Q: The target is ribonuclease VapC from Gammaproteobacteria: MILLDTHAWVRWLHPEISGKLPERLRSWLEAVDEPLAVSVISALEVAQLVKKGTLTLPLSLPDWFDAALTESAIECLALTPGLLHASTLLPDIHKDPADRIIIATAQARNARLVTVDETIQTYPDLRTVWSL

The starting minibinder is: MTREEIRELLKGESLSTIRKIYSEFFEAFAQGKFSREEIKENGMTKREGWDYELLKVVKKKLQ

The two are predicted to dock like this:
């Protein structure tokens, strides 16, 4: 399973808004024979950015979620109390609750996390993908 | 209706094929390569216009 962080997900779908993913990474995501997924917490982050006006999308947010998830063959992973608890137990390397939830999700699912964030890349027991 | 037709055409396609279609479509849509004038002239909503152009890409890719 390949888990996208929030910024990688938006950049995968909207290179014009947030900048293009590196060409090798984009080609790899197109070709990899594994499910692509995001955490539902990334949907919350997108909703918050749209509300603030920091992110503008070409569709209404409900329509964009339909296009960006099920229609694009990207799985949206639910949260559980156990997963949220695990996120609080992570080393205090990164403090953002949403990023910690995404990290814990990748660990629990044995997924590779697509992230440019070099701080997140330092977490133990976490496989990350960026610089192929 | 258009979304349902897209869903049926993509049913059983590989993840790689679906990803290539959506990757190409999102980029082309962002670059304005689709007929925005046709969408406006037909009174389509943003969602309807999105689905209309995506259906064309899907049909062309799966020929």
């Amino acid at each position: 399973m390949i888990l996208l962080d929030t910024h990688a997900w938006v950049r995968w779908l909207h290179p014009e808004i947030s900048g293009k993913l590196p060409e090798r990474l984009r080609s790899w995501l197109e070709a990899v024979d594994e499910p692509l997924a995001v955490s539902v917490i990334s949907a919350l982050e997108v909703a918050q950015l749209v509300k603030k006006g920091t992110l503008t999308l070409p569709l209404s947010l409900p329509d964009w979620f339909d296009a960006a998830l099920t229609e694009s063959a990207i799985e949206c992973l639910a949260l559980t109390p156990g997963l949220l608890h695990a996120s609080t137990l992570l080393p205090d390397i990164h403090k953002d609750p949403a990023d910690r939830i995404i990290i814990a999700t990748a660990q629990a699912r044995n997924a590779r996390l697509v992230t440019v964030d070099e701080t997140i890349q330092t977490y133990p027991d976490l496989r990350t993908v960026w610089s192929l | 209706m258009t979304r349902e037709e897209i869903r049926e055409l993509l049913k059983g396609e590989s993840l790689s094929t679906i990803r290539k279609i959506y990757s190409e479509f999102f980029e082309a849509f962002a670059q304005g390569k689709f007929s925005r004038e046709e969408i406006k002239e037909n009174g389509m909503t943003k969602r309807e216009g999105w689905d209309y152009e995506l259906l064309k890409v899907v049909k062309k890719k799966l020929q």

A: All structures and binding outcomes here are computed predictions, and none has been measured.

Q: Is this binder improved by E27R?

A: It appears not; predicted binding is about the same. On binder helix 2, E27 forms salt bridges with the target's K20 and R26. Arginine gives these up and puts a positive charge near R26, suggesting that the bridges contribute little. The starting design remains the incumbent.

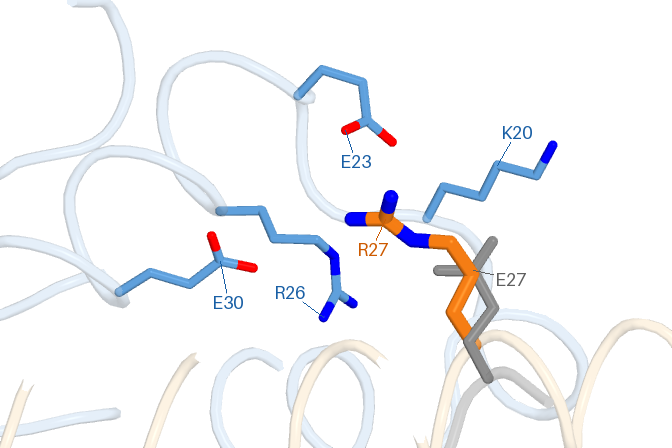
E27R near target K20, E23, R26 and E30, with the old side chain gray, the new one orange and target residues blue. Each close-up shows one of several predicted models, with close polar atoms joined by dashes; the text counts only contacts that most of the models share.

Q: Is the variant with I18L, Y22W and R47N predicted to be the better binder?

A: No, predicted far worse. In the incumbent, I18 grazes the target, Y22 hydrogen-bonds to the backbone of target E71, and R47, on helix 4, forms a salt bridge with E71. Asparagine cannot supply that charge, but without a reliable pose the cause stays open.

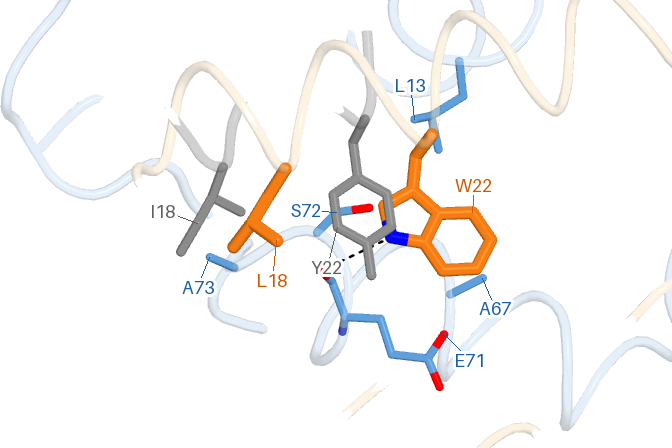
Y22W and I18L with target L13, A67, E71, S72 and A73.

Q: Estimate whether E27L, K46L and R47Q together improve, impair or maintain binding.

A: They likely impair it. The binder's K46 only brushes target P58 and L59, whereas R47 lies against L59 and D63 as well as pairing with E71. Neutralizing R47 in these acidic surroundings may be costly, though the variant's placement is uncertain.

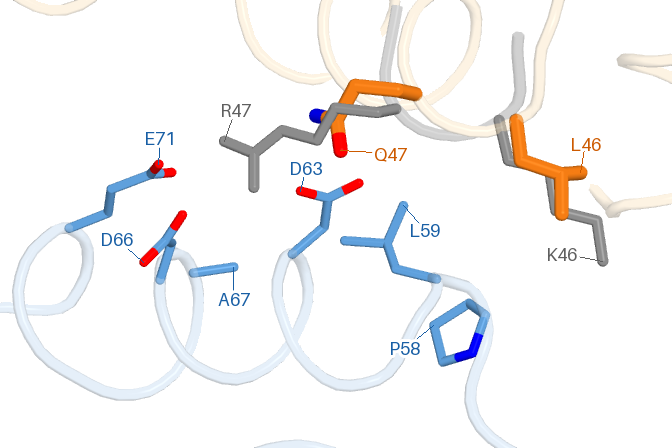
R47Q and K46L with target P58, L59, D63 and E71.

Q: Do I18F, K20F and F29L improve this binder?

A: It appears not; predicted binding worsens. The binder's K20 rests against target E30, and its F29 against P58. The edits add rings to helix 2 at 18 and 20 and remove one at 29, but no dependable pose shows which matters.

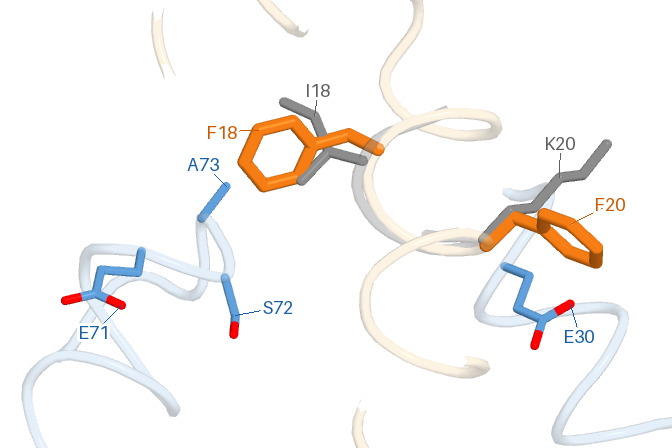
I18F and K20F with target E30, E71, S72 and A73.

Q: Is the R19M variant predicted to bind better?

A: No, predicted far worse, with no convincing pose. From helix 2, R19 hydrogen-bonds to the backbone of target L29, V32 and E34. Methionine is long and flexible too, but cannot donate those bonds, which probably explains the loss.

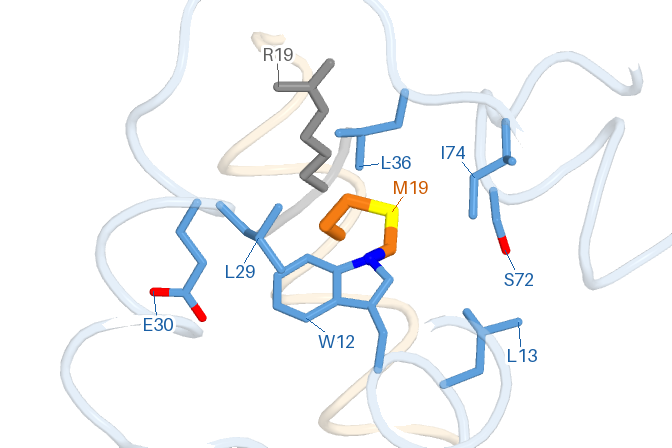
R19M with target W12, L29, E30 and L36.

Q: What is the expected effect of Y22N, E27Q and R47F?

A: They likely impair binding severely. The binder loses both the ring that lies against target E71 and S72 and the positive charge that pairs with E71. The model cannot place this variant reliably, and no edit can be singled out.

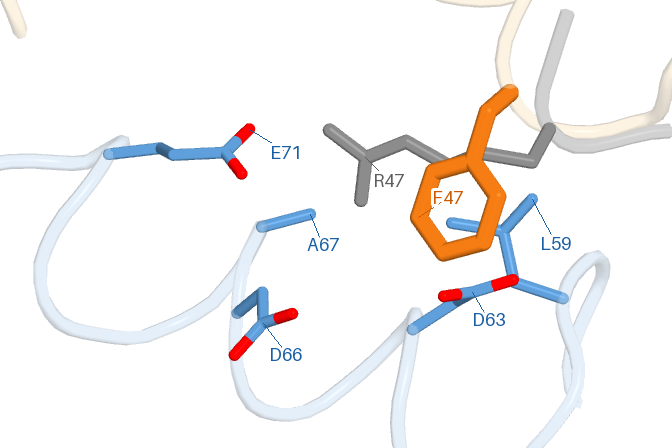
R47F, overlaid on the incumbent's pose, with target L59, D63 and E71.

Q: Does W50R improve the binder?

A: It appears not; predicted binding falls sharply. W50, on helix 4, covers target P58, L59 and A67. A charged side chain presumably suits this nonpolar patch poorly, and no trustworthy pose emerges.

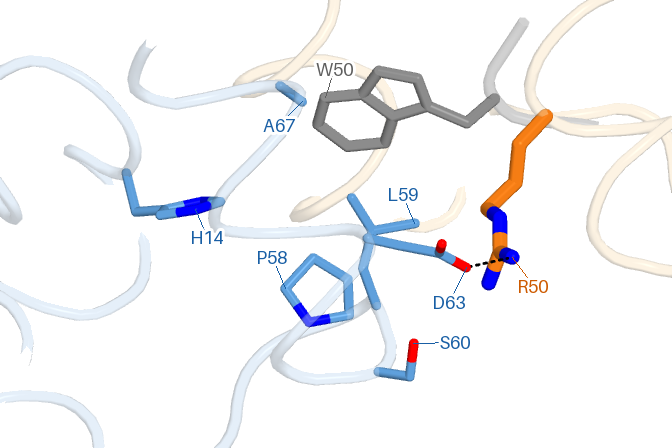
W50R with target P58, L59, D63 and A67.

Q: Is R19E predicted to make a better binder?

A: No, predicted far worse, and its placement is unresolved. Glutamate cannot donate hydrogen bonds to the target's backbone oxygens as arginine does, and it may be repelled by target E30 and E34.

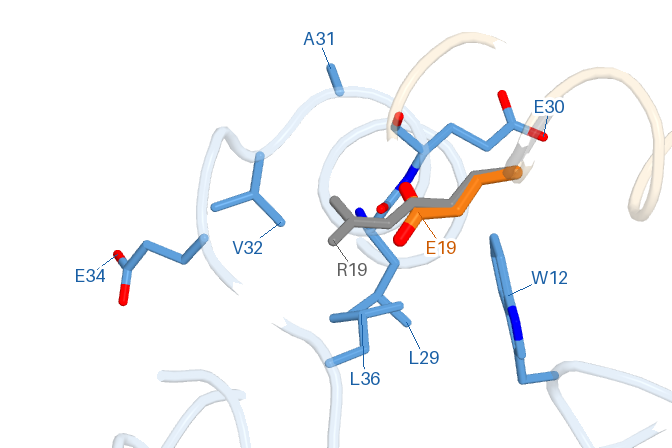
R19E, overlaid on the incumbent's pose, with target L29, E30, V32 and E34.

Q: Estimate how S16L, Y22L and R47N affect binding.

A: They likely impair it greatly. The binder's S16 and Y22 hydrogen-bond to the backbone of target E30 and E71, respectively, which leucine side chains cannot do. R47's charge goes too. With no firm pose, these losses cannot be separated.

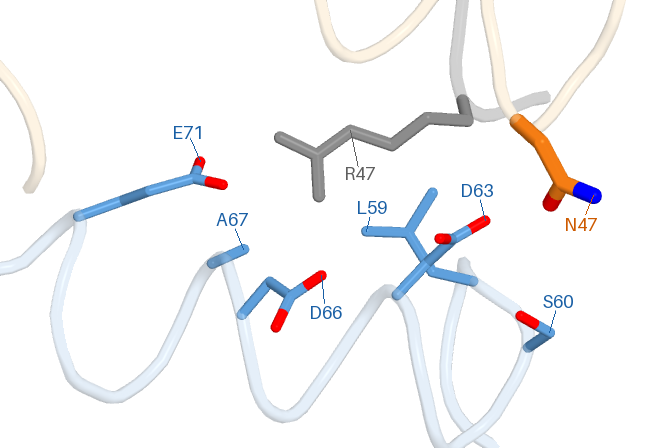
R47N, overlaid on the incumbent's pose, with target L59, D63 and E71.

Q: Is the binder improved by L15F, F26M and R47K?

A: It appears not; predicted binding is weaker. On helix 2, L15 skims target E34 and A73, while F26 sits against L13 and H14. Lysine keeps the charge at 47 but offers fewer hydrogen-bond donors. The pose is uncertain, and any of the edits could be responsible.

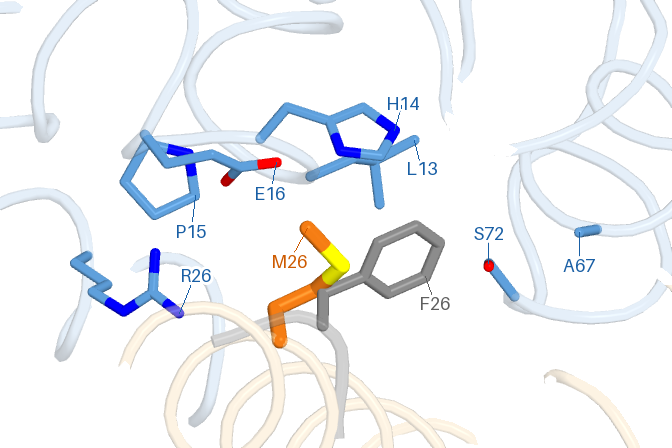
F26M, overlaid on the incumbent's pose, with target L13, H14 and A67.

Q: Is the Y22Q variant predicted to be better?

A: No, predicted comparable. Glutamine preserves the hydrogen bond to the backbone of target E71 and the contact with S72, losing the packing against E71. The aromatic ring therefore seems dispensable. The incumbent keeps Y22.

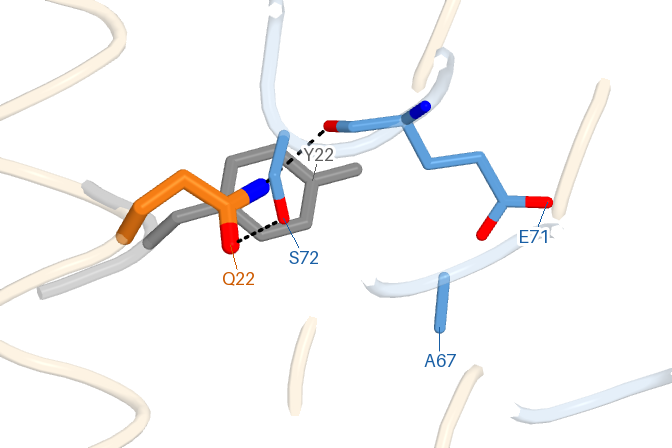
Y22Q with target A67, E71 and S72.

Q: Would W50F improve, impair or maintain binding?

A: It likely improves it. Phenylalanine stays against target L59 and A67 but leaves P58. Elsewhere, binder F26 gains contact with target A68, binder E27 loses its bridge to R26, and binder E24 comes near the like-charged E30. The smaller nonpolar ring may let the helices settle better, though these mixed changes do not establish why. This variant becomes the incumbent.

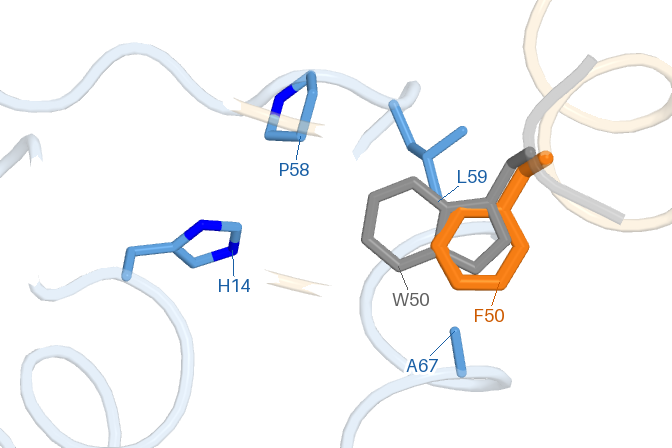
W50F with target H14, P58, L59 and A67.

Q: Do L15A, F26I and E27R improve this binder?

A: It appears so, and the predicted gain is large. Where E27 only touched target P15, R27 also hydrogen-bonds to the backbone of W12, lies along L13 and R26, and forms a salt bridge with E30, despite R26's like charge. I26 keeps target L13 and A67 but releases H14 and A68, and A15 remains peripheral. Binder I18 now meets target S72 and A73, and binder R19 reaches I74, while binder S16 loses its hydrogen bond.

Smaller side chains may let helix 2 reseat. E27R alone made little difference earlier, so the credit belongs to the combination, which is carried forward as the incumbent.

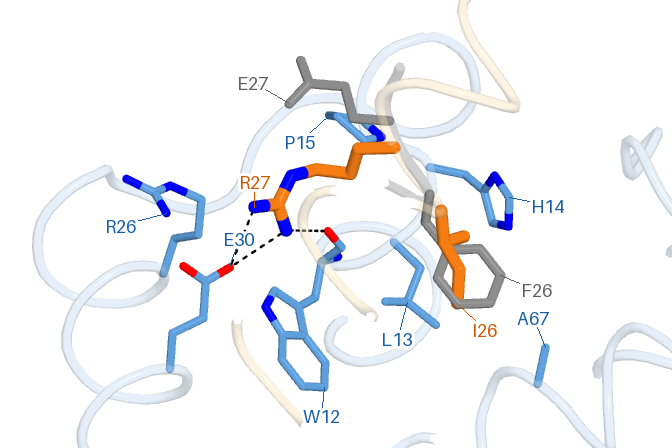
E27R and F26I with target W12, L13, P15, R26, E30 and A67.

Q: Is the variant with I18E, R27N and R47L predicted to be better?

A: No, predicted far worse. It puts a charge where I18 rests on target S72 and A73, and removes the arginines that pair with target E30 and E71. That could disfavor an acidic surface, but no reliable pose supports the idea.

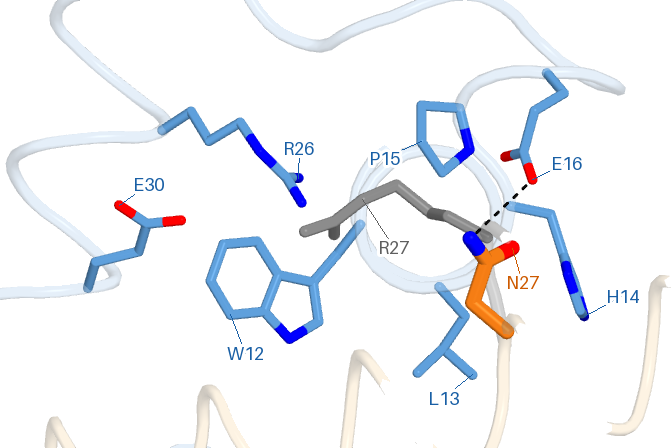
R27N with target W12, L13, P15, R26 and E30.

Q: Estimate the effect of A15K, R27S and A30P.

A: They likely impair binding badly. Binder K15 makes fuller contact with target A73, and P30 touches P58 as alanine did. S27 keeps P15 and gains a backbone hydrogen bond with target L13, but loses arginine's other contacts. Binder S23 also loses its bond to target E30. Proline might strain helix 2, though its effect is not isolated.

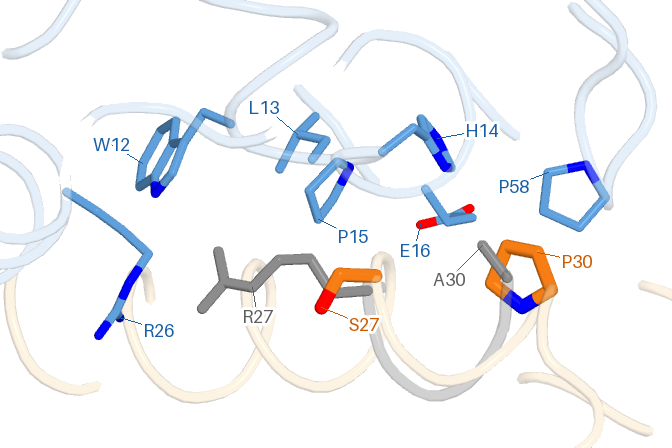
R27S and A30P with target W12, L13, P15 and P58.

Q: Is this binder improved by R19Y, Y22S and R27Y?

A: It appears not; predicted binding drops steeply, with no clear pose. Tyrosine is unlikely to reproduce R19's bonds to the backbone of target V32 and E34. That fits the earlier edits at 19, but shortening Y22 and replacing R27 may contribute.

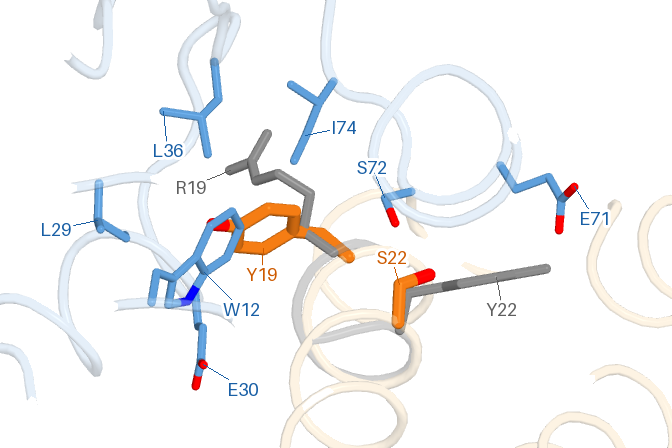
R19Y and Y22S, overlaid on the incumbent's pose, with target W12, L36, E71 and S72.

Q: Are A15Y, R36I and R47I predicted to give a better binder?

A: No, predicted far worse. Binder A15 and R36, the latter on helix 3, only graze target A73 and P58, respectively. Isoleucine at 47 cannot retain the bonds to target D63 and E71, a plausible cause, although the variant's position is uncertain.

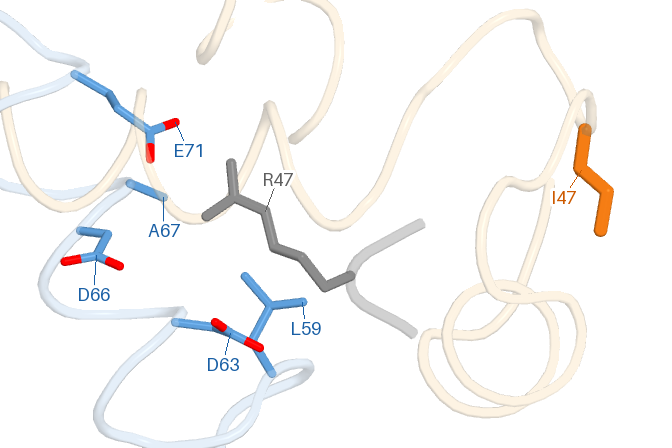
R47I, overlaid on the incumbent's pose, with target L59, D63 and E71.

Q: Would R19S improve, impair or maintain binding?

A: It likely impairs it greatly. Arginine lies against target W12, L36 and I74 and bonds to the backbone of V32 and E34. Serine loses all this, making only a backbone hydrogen bond with target S72. New contacts from binder K20, Y22 and I26 apparently cannot compensate, suggesting that reach matters along with polarity.

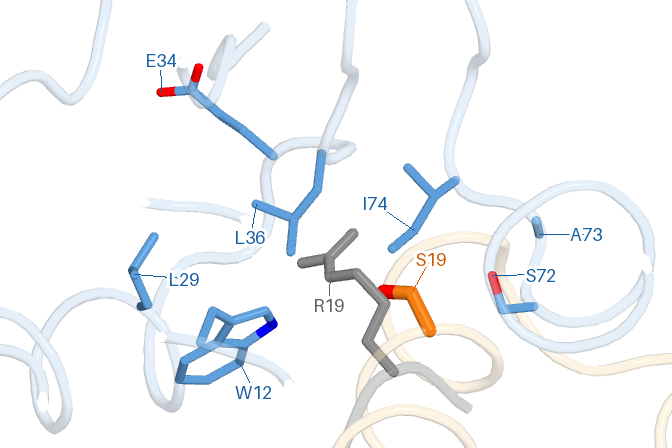
R19S with target W12, E34, L36, S72 and I74.

Q: Does R27P improve the binder?

A: It appears not; predicted binding hardly changes. Proline retains only the contact with target P15, while binder S16 regains its bond to target E30 and binder I26 touches H14. These may offset the losses, but R27's many contacts evidently are not essential. The incumbent stands.

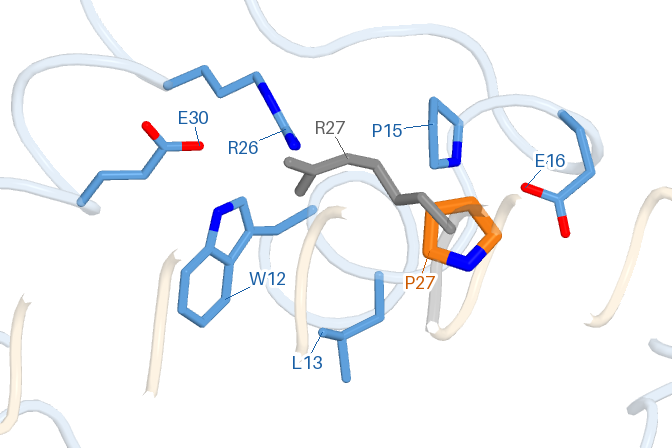
R27P with target W12, L13, P15, R26 and E30.

Q: Which design is best overall?

A: The one carrying L15A, F26I, E27R and W50F, predicted to bind far better than the start: MTREEIRELLKGESASTIRKIYSEFIRAFAQGKFSREEIKENGMTKREGFDYELLKVVKKKLQ

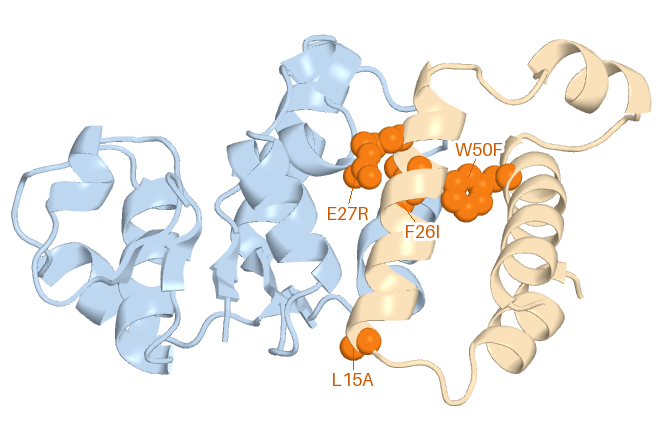
The final complex, with the target pale blue, the binder pale orange and side chains that differ from the start as orange spheres.

Q: What does this target want from a binder?

A: The predictions favor arginine at binder position 19, reaching the target backbone at V32 and E34; methionine, glutamate and serine all fare much worse. At 50 they favor a nonpolar ring against target L59 and A67, with phenylalanine ahead of tryptophan and arginine far behind. Keeping R47 beside target D63 and E71 looks prudent, since every variant replacing it scores worse, though all carry other edits.

At binder position 22, tyrosine or glutamine can hydrogen-bond to target E71. Alanine at 15 and isoleucine at 26 are favored in combination with R27, yet 27 itself tolerates very different side chains. The predictions mainly warn against replacing R19, putting arginine on the nonpolar patch, and removing several contacts around target E71 at once.